# Reading an antibody interface with a PepSY domain

The surface this antibody Fv covers consists of a helix and neighbouring strands rich in arginine. It belongs to a PepSY domain-containing protein from Rhodobacterales.

Target: MTRAIALIAAVLAGPALADDDCFVPMADWHPRAAVAEMAQDQGWTVRRIKIDDGCYEIKGRDQTGRRVEVKLHPGTLEVIEIEYDEEDDDD

Starting design: VH: QVQLVQSGSELKKPGASVKVSCKASGYTFPANDMNWVRQAPGQGLEWMGWILASGSGPTYAQGFTGRFVFSLDTSVSTAYLQISSLKAEDTAVYYCARPLVVDDGDEITFHGLGVWGQGTTVTVSS VL: DIQMTQSPSTLSASVGDRVTITCRASQSVSNYLAWYQQKPGKAPKLLIYKASSLQSGVPSRFSGSGSGTEFTLTISSLQPDDFATYYCQQDYNTVYTFGQGTKLEIK

This is the structural model for those sequences.
């Protein structure tokens, strides 16, 4: 009885809270090709697609030529965040 | 590997129209844009613009905003360049080209023009 | 538009020579610069991307350097197959531009 309670508490501690913004099982992820298609549908010119903090991240330019970074939910491809960067982007 | 195969050479009279095709094959990853590049005889390379599959439409370089029309048919993986009201100065080789795609497992990046069609020669003469 | 200026316009060299071609941008393009080789009657071939990254299948005698406004393409030991025209191109913004080209001729 008491040993089961201690084990349940240890199991419920889960992984340490990471800075990951998305917690999506890998089986539920859209492929990176779908991310590229979604970006084209938005009129974005894509420079980079990567996985960061458990989310997809797109770096590129929007339909007006402004530099953007876009965070996407990998399971739904919904936009979580859009940031506009300065033109001085060396990466 | 991705290949771009363009339609054959064209001989046209001034005032006619031409439509150059560029078919992508072996393509497994949606590229960003299809670019068009012109090279007049004995001249350098000239970027004409690009087209995305999106509804935002094509982007044209300055000097190509009039008689030049880019289009896509994604159902057959084919891009088109149409030139109307042809002039002798339109005599050139026309290339389609796509970005280099680099996938290192952690990220995908896009650079320059890594894949080129073989070119289509359009000759406009009286 | 960002103007790209190459020098020299024509370069004569012998097999075995070390060759340097320069490309200057009218404003900073960071490292968003590519180099191409073109032989007569053929499509351009990408040699270098991201200023210094060697494209797959390109011989290691080719190298690129620079950032911002000044870039160089170097061929460390010229081979017969390297006689061609070379172009730089910026892909920094939504309007790409090529340099005017450098024709590399046998001396």
């Amino acid at each position: 009885m008491t040993r089961a309670i201690a084990l349940i508490a240890a199991v419920l501690a889960g992984p340490a809270l990471a800075d990951d913004d998305c917690f999506v099982p890998m089986a539920d992820w859209h492929p990176r090709a779908a991310v590229a298609e979604m970006a084209q549908d938005q009129g974005w010119t894509v420079r980079r697609i990567k996985i960061d903090d458990g989310c997809y991240e797109i770096k590129g330019r929007d339909q007006t030529g402004r530099r953007v970074e876009v965070k996407l939910h990998p399971g739904t491809l919904e936009v979580i965040e859009i940031e506009y960067d300065e033109e001085d982007d060396d990466d | 590997q991705v290949q771009l195969v363009q339609s054959g050479s064209e001989l046209k009279k001034p005032g006619a129209s031409v439509k150059v095709s560029c078919k992508a094959s072996g393509y497994t990853f949606p590229a960003n844009d299809m670019n068009w590049v012109r090279q007049a005889p004995g001249q350098g390379l000239e970027w004409m613009g690009w087209i995305l599959a999106s509804g935002s439409g094509p982007t044209y370089a300055q000097g190509f905003t009039g008689r030049f029309v880019f289009s896509l048919d994604t159902s057959v993986s084919t891009a088109y360049l149409q030139i109307s009201s042809l002039k002798a100065e339109d005599t050139a080789v026309y290339y389609c080209a796509r970005p280099l795609v680099v996938d290192d497992g952690d990220e995908i990046t896009f650079h320059g023009l890594g894949v080129w069609g073989q070119g289509t020669t359009v000759t406009v003469s009286s | 538009d960002i103007q790209m200026t190459q020098s020299p316009s024509t370069l004569s060299a012998s097999v075995g020579d070390r060759v340097t071609i320069t490309c200057r941008a009218s404003q900073s393009v960071s490292n968003y610069l590519a180099w191409y080789q073109q032989k007569p009657g053929k499509a351009p071939k990408l040699l270098i991307y991201k200023a210094s990254s060697l494209q797959s299948g390109v011989p290691s005698r080719f190298s690129g350097s620079g950032s911002g406004t000044e870039f160089t393409l170097t061929i460390s030991s010229l081979q017969p197959d390297d006689f061609a025209t070379y172009y730089c191109q910026q892909d920094y913004n939504t309007v790409y531009t090529f340099g005017q080209g450098t024709k590399l001729e046998i001396k």

All structures and outcomes here come from computational prediction, not from measurement. Antibody residues are marked heavy or light and numbered sequentially along each chain; all other residues are the target's. Each design is built on, and compared with, the parent, the best design so far.

## Design 1

Q: Heavy Phe29 packs against Arg32, Ala33 and Ala36, light Tyr32 rests on Arg47, and the backbone of light Tyr92 hydrogen-bonds to Arg47 and Arg61. What follows from glycine in place of the phenylalanine and leucine in place of both tyrosines?

A: Predicted affinity decreases sharply, and no reliable complex emerges. Losing aromatic surface may be responsible, but no single mutation can be blamed.

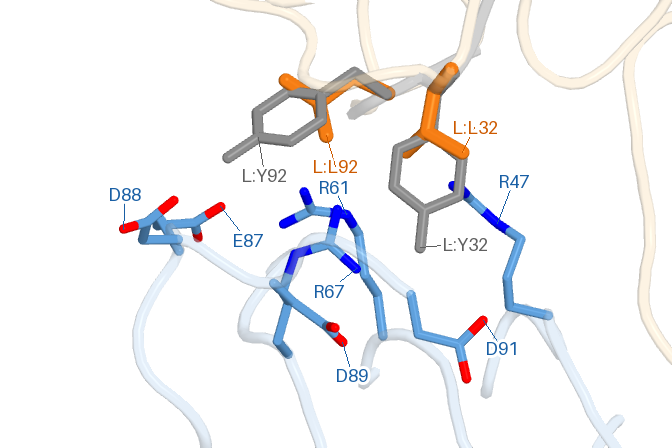
Leucines in place of light Tyr32 and Tyr92, overlaid on the parent's pose near Arg47 and Arg61, with old side chains gray, new ones orange and target residues blue. In every panel, a dashed line is a polar contact in that particular model; only those that persist from model to model count as bonds in the text.

## Design 2

Q: Light Thr94 lies against Arg61. What does isoleucine in its place do?

A: It is predicted to diminish binding. Isoleucine keeps Arg61 and reaches Gly65, while heavy Glu107 gains a salt bridge to Arg48. These added contacts leave the decline unexplained.

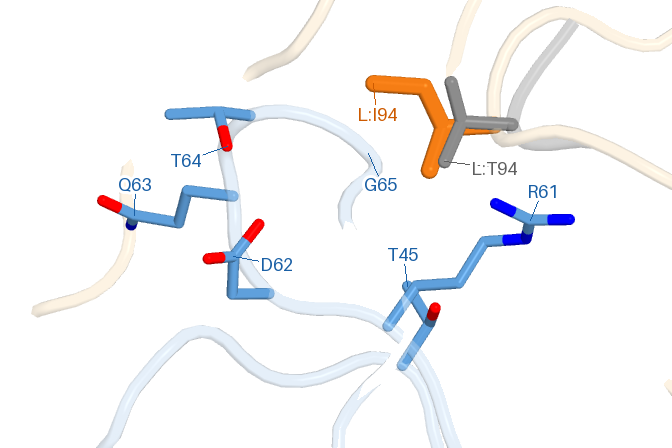
Isoleucine in place of light Thr94, near Arg61 and Gly65.

## Design 3

Q: Light Ser30 hydrogen-bonds to the backbone of Asp89. How does phenylalanine in its place fare?

A: Predicted affinity is essentially unchanged, so the parent stays. The ring lies against Glu87 and Asp89, perhaps offsetting the lost bond.

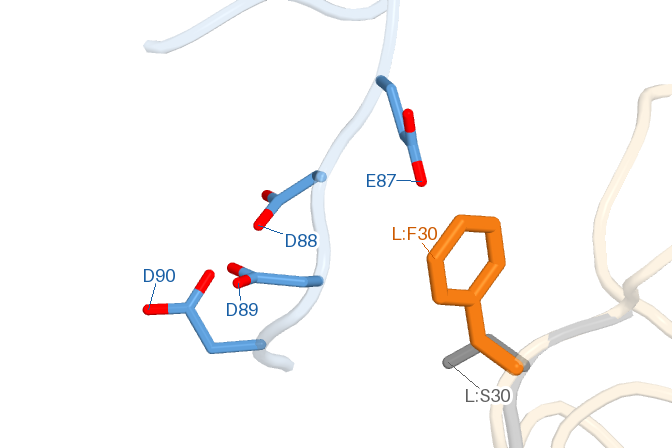
Phenylalanine in place of light Ser30, beside Glu87 and Asp89.

## Design 4

Q: Heavy Asn32, in CDR-H1, only grazes Gln40. What happens with valine in its place?

A: This is a far poorer predicted binder, with no dependable pose. So faint a contact hardly explains that; asparagine may help shape its loop.

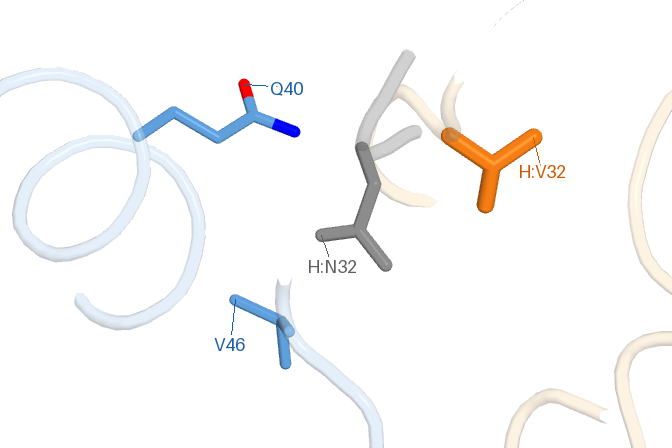
Valine in place of heavy Asn32, with Gln40 and Val46.

## Design 5

Q: Heavy Ser54 bonds to the Gln40 backbone and touches Asp41, heavy Ser56 skims Gly43, and light Asn93 skims Arg61. What comes of glutamate, asparagine and proline in their respective places?

A: The trio is predicted to diminish binding greatly, leaving the pose uncertain. Glutamate might repel Asp41, or proline strain CDR-L3; the effects cannot be separated.

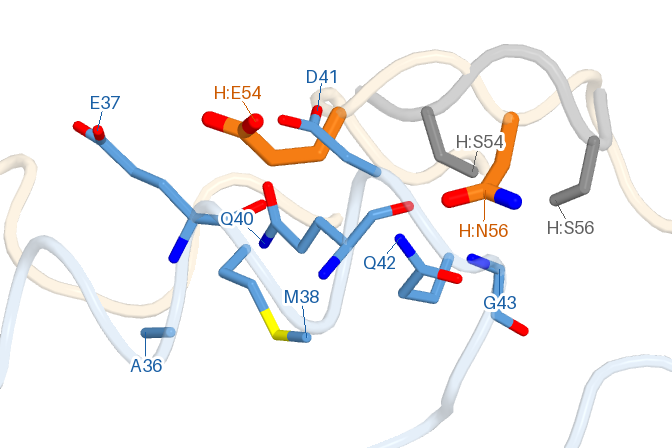
Glutamate and asparagine in place of heavy Ser54 and Ser56, overlaid on the parent's pose near Gln40, Asp41 and Gly43.

## Design 6

Q: Heavy Ile108, in CDR-H3, packs against Arg32 and pairs its backbone with Ile49. What is the effect of glutamate in its place?

A: Predicted affinity decreases steeply, and the antibody finds no convincing placement. Despite arginine's positive charge, this spot probably needs nonpolar packing against its long stem.

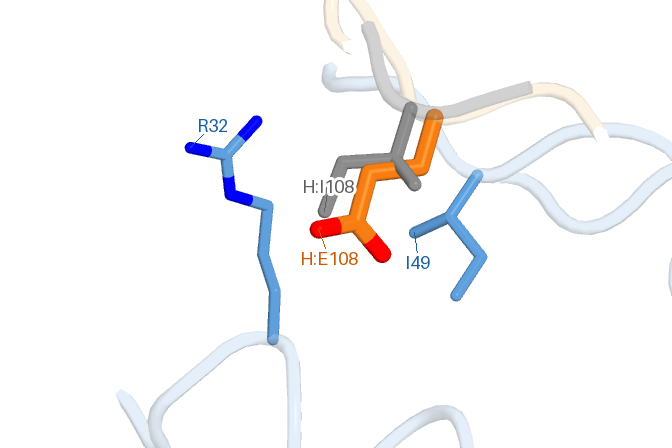
Glutamate in place of heavy Ile108, overlaid on the parent's pose by Arg32 and Ile49.

## Design 7

Q: Heavy Phe110 covers Val46 and Arg47, and its backbone bonds to that of Arg47. What does leucine in its place bring?

A: The result is a much poorer predicted binder without a trustworthy pose. Hydrophobicity alone seems insufficient; the broad, flat ring may steady the backbone pairing.

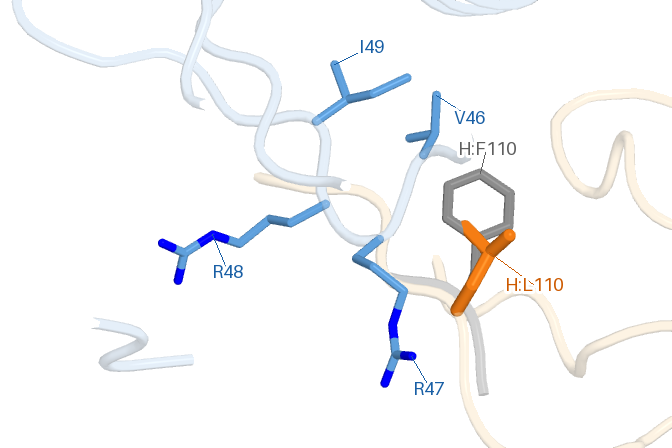
Leucine in place of heavy Phe110, near Val46 and Arg47.

## Design 8

Q: Heavy Ser54 meets Gln40 and Asp41, heavy Pro58 has no consistent target contact, and light Thr94 touches Arg61. How do asparagine, threonine and isoleucine in their respective places fare?

A: Together they are predicted to boost binding, and this design becomes the parent. Heavy Asn54 hydrogen-bonds to Gln40 and Asp41, heavy Ser56 bonds to the Gln40 backbone, and light Ile94 adds Gly65; heavy Thr58 makes no lasting contact. Since the isoleucine alone was unfavorable, the CDR-H2 mutations probably contribute, though neither is isolated.

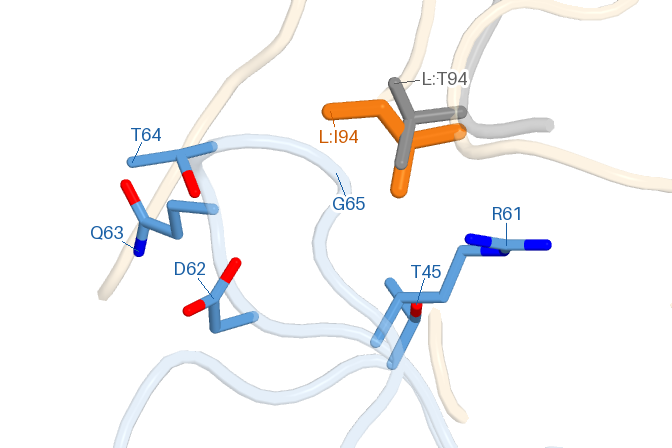
Isoleucine in place of light Thr94, with Arg61 and Gly65.

## Design 9

Q: Heavy Gly57 just brushes Gln63. What happens with threonine in its place?

A: Predicted affinity increases, and the mutation is carried forward. Threonine nestles against Gly43 and Gln63, plausibly filling space that glycine leaves empty. Heavy Asn54 rearranges its bond with Gln40 and loses the one to Asp41, while heavy Ser56 loses its bond to Gln40.

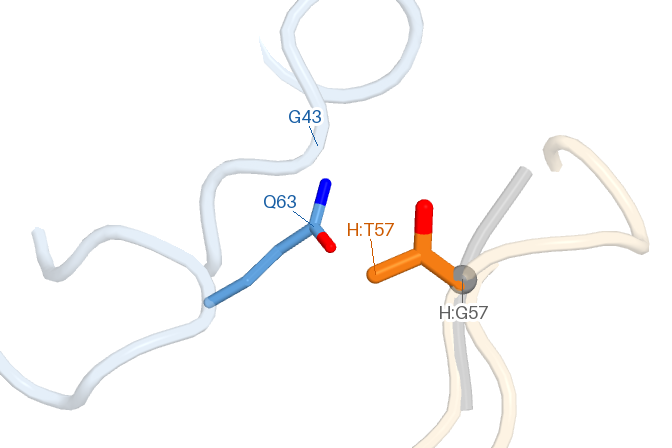
Threonine in place of heavy Gly57, by Gly43 and Gln63.

## Design 10

Q: Heavy Asp103 forms a salt bridge with Arg32, light Ser30 now grazes Asp90, and the light Asp91 backbone bonds to Arg47. What about arginine in place of the first two and glutamate in place of the third?

A: This is a far poorer predicted binder, and its pose is unresolved. Repulsion between heavy Arg103 and Arg32 is one possible cause.

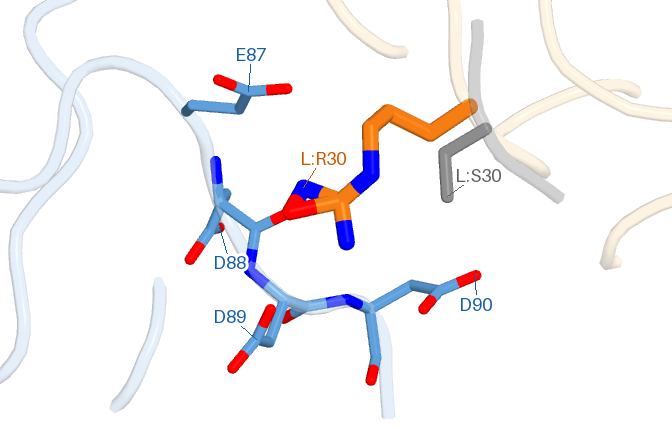
Arginine in place of light Ser30, near Glu87 through Asp90.

## Design 11

Q: Heavy Asp103 pairs with Arg32, heavy Glu107 lies along Arg48 and Lys50, and light Ser30 skims Asp90. What follows from glutamate, glutamine and asparagine in their respective places?

A: Predicted affinity decreases greatly. The salt bridge and the packing on Arg48 and Lys50 survive, and light Asn30 grazes Asp88. Heavy Asp106 gains a backbone bond with Ile51, while heavy Pro30 leaves Glu37. The contacts explain little, though removing an acid beside basic residues may matter.

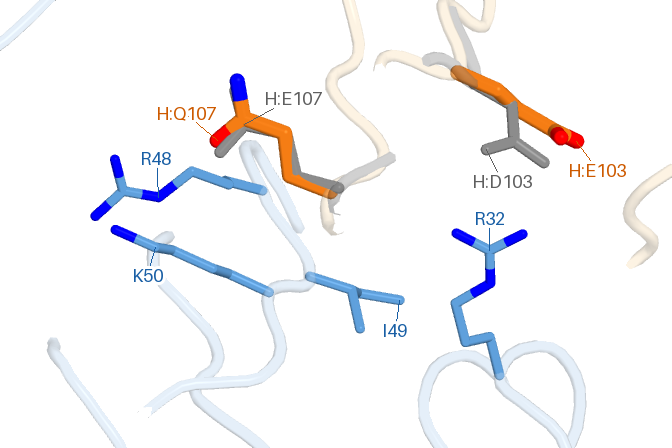
Glutamate in place of heavy Asp103 and glutamine in place of heavy Glu107, with Arg32, Arg48 and Lys50.

## Design 12

Q: Heavy Glu107 rests on Arg48 and Lys50, heavy Thr109 on Arg48, and the light Asn93 backbone bonds to Arg47. What do glycine, valine and aspartate in their respective places do?

A: They are predicted to diminish binding severely. Valine still meets Arg48, but glycine only skims the strand and aspartate merely brushes Arg61. Other contacts shift, including a new salt bridge from heavy Asp104 to Arg48. Lost packing and charge at heavy 107 could contribute, though that mutation is not tested alone.

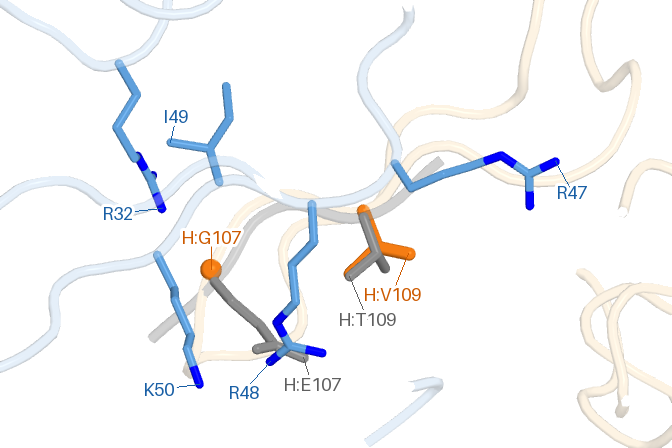
Glycine in place of heavy Glu107 and valine in place of heavy Thr109, near Arg48 and Lys50.

## Design 13

Q: Heavy Leu52 touches Gly43, heavy Thr57 touches Gly43 and Gln63, and heavy Gly105 grazes Arg32. How do tyrosine, glutamate and proline in their respective places fare?

A: Predicted affinity decreases drastically, with no credible complex. Crowding near Gly43 or a stiffened CDR-H3 could each be responsible.

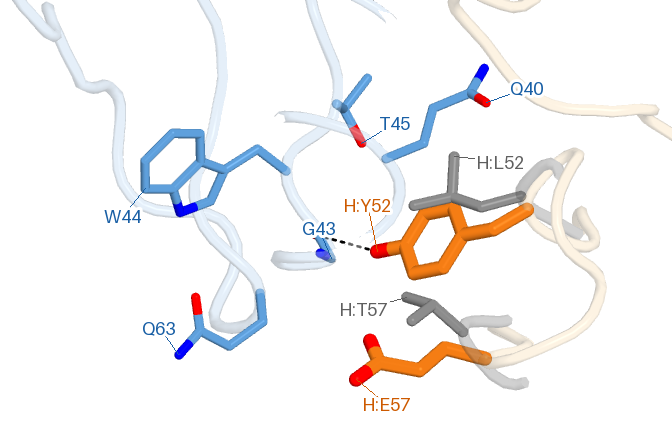
Tyrosine in place of heavy Leu52 and glutamate in place of heavy Thr57, near Gly43 and Gln63.

## Design 14

Q: Heavy Asn32 still sits at the fringe of Gln40. What does aspartate in its place do?

A: It makes a poorer predicted binder. The faint contact persists, heavy Leu52 gains Gln40, and heavy Phe29 loses Arg32. Both aspartate and valine lack the amide, which may support the loop.

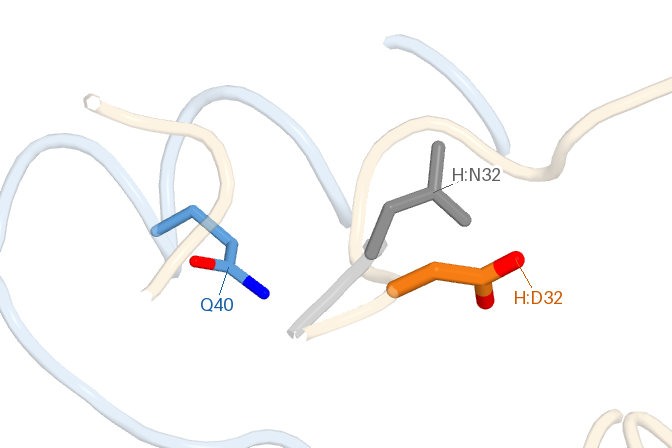
Aspartate in place of heavy Asn32, next to Gln40.

## Design 15

Q: Heavy Asp103 is salt-bridged to Arg32. What is the effect of serine in its place?

A: This mutation is predicted to diminish binding greatly. Serine makes no stable target contact, and a new bond from the heavy Gly105 backbone to Arg32 apparently cannot replace the charge pair.

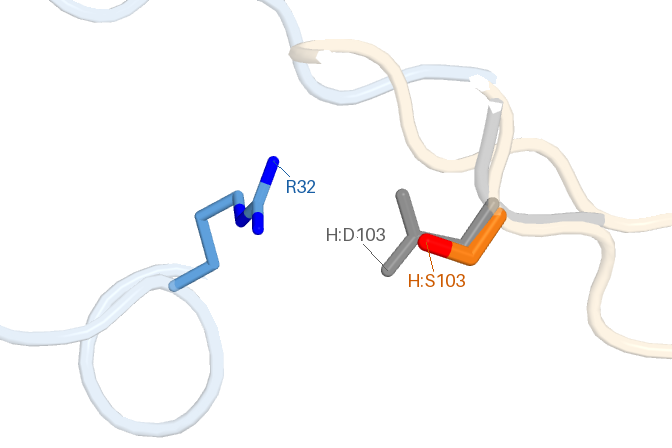
Serine in place of heavy Asp103, with Arg32.

## Design 16

Q: Heavy Pro99, at the base of CDR-H3, has no regular target contact. What happens with arginine in its place?

A: This is a better predicted binder and becomes the parent. Arginine hydrogen-bonds to the Val46 backbone, which seems to outweigh the nearby like charge of Arg47. Heavy Leu52 also gains Gln40, while heavy Thr57 leaves Gly43.

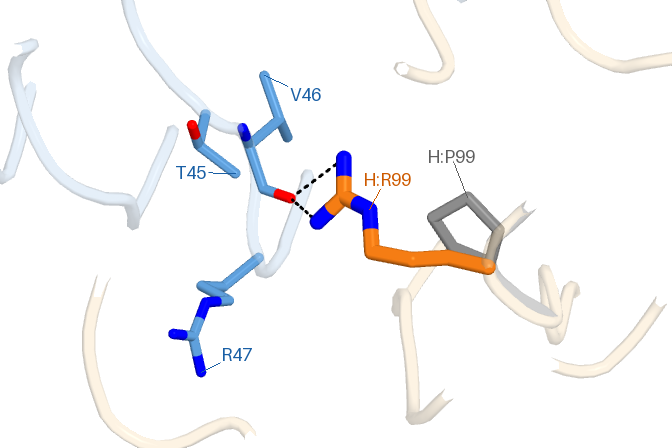
Arginine in place of heavy Pro99, by Val46 and Arg47.

## Design 17

Q: Heavy Asp33 makes no persistent contact with the target. What comes of asparagine in its place?

A: Predicted affinity holds about level, and the parent stays. Asparagine only brushes Thr45, suggesting that this charge matters little.

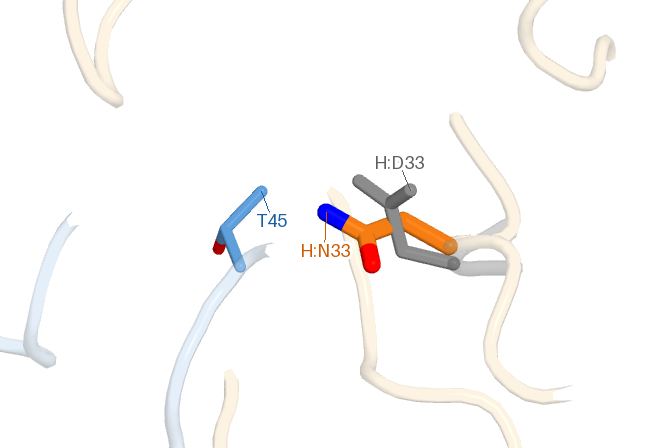
Asparagine in place of heavy Asp33, near Thr45.

## Design 18

Q: Heavy Pro30 sits against Ala33 and Glu37 on the helix. How does phenylalanine in its place fare?

A: It is predicted to leave binding about the same, and is not kept. The new ring covers Arg32, Ala33 and Ala36 just as heavy Phe29 loses them, so one ring apparently substitutes for the other.

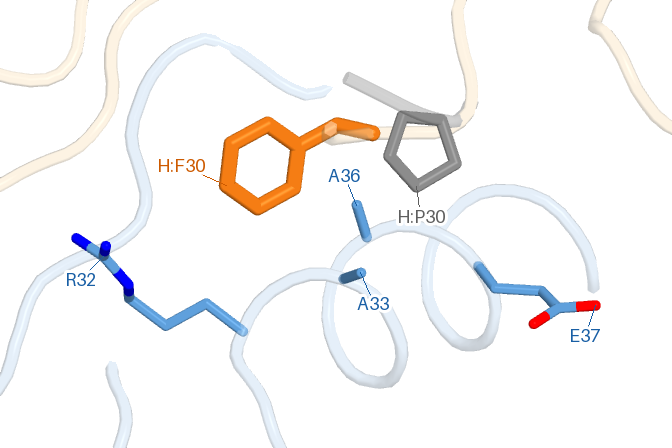
Phenylalanine in place of heavy Pro30, with Arg32, Ala33, Ala36 and Glu37.

## The best design and what the target wants

Design 16 is the best overall, a far better predicted binder than the start, with a confidently modelled interface. It carries heavy Asn54, Thr57, Thr58 and Arg99, plus light Ile94.

Sequence: VH: QVQLVQSGSELKKPGASVKVSCKASGYTFPANDMNWVRQAPGQGLEWMGWILANGSTTTYAQGFTGRFVFSLDTSVSTAYLQISSLKAEDTAVYYCARRLVVDDGDEITFHGLGVWGQGTTVTVSS VL: DIQMTQSPSTLSASVGDRVTITCRASQSVSNYLAWYQQKPGKAPKLLIYKASSLQSGVPSRFSGSGSGTEFTLTISSLQPDDFATYYCQQDYNIVYTFGQGTKLEIK

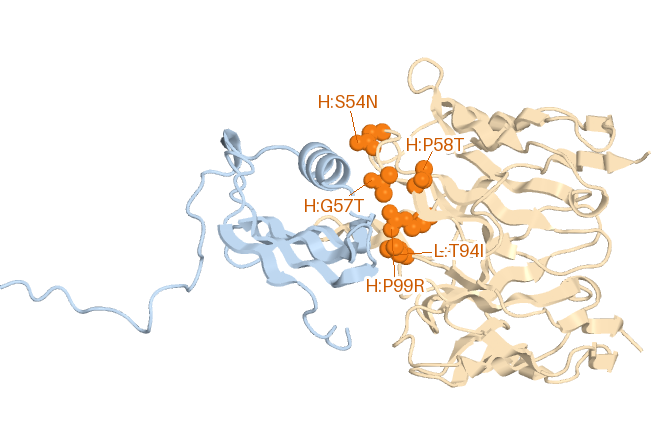
The whole final complex, with the target pale blue, the antibody pale orange and side chains that differ from the start as orange spheres.

The predictions favor a CDR-H3 that pairs its backbone with the strand at Arg47 and Ile49. Its key side chains are an acid at heavy 103 for Arg32, a nonpolar isoleucine at heavy 108, and an aromatic ring at heavy 110 over Val46 and Arg47. They also favor arginine at heavy 99 reaching the Val46 backbone, threonine at heavy 57, and retaining heavy Asn32.

Support is less direct for a ring on the helix at Ala33 and Ala36, a neutral polar residue at heavy 54, glutamate at heavy 107, and the CDR-L3 contacts with Arg47 and Arg61. Light 30 and heavy 30 and 33 tolerate the single mutations tried.

The predictions argue against removing the acid at heavy 103, putting one at heavy 32 or 108, or trading the heavy 110 ring for leucine. Extra contacts alone do not ensure higher predicted affinity.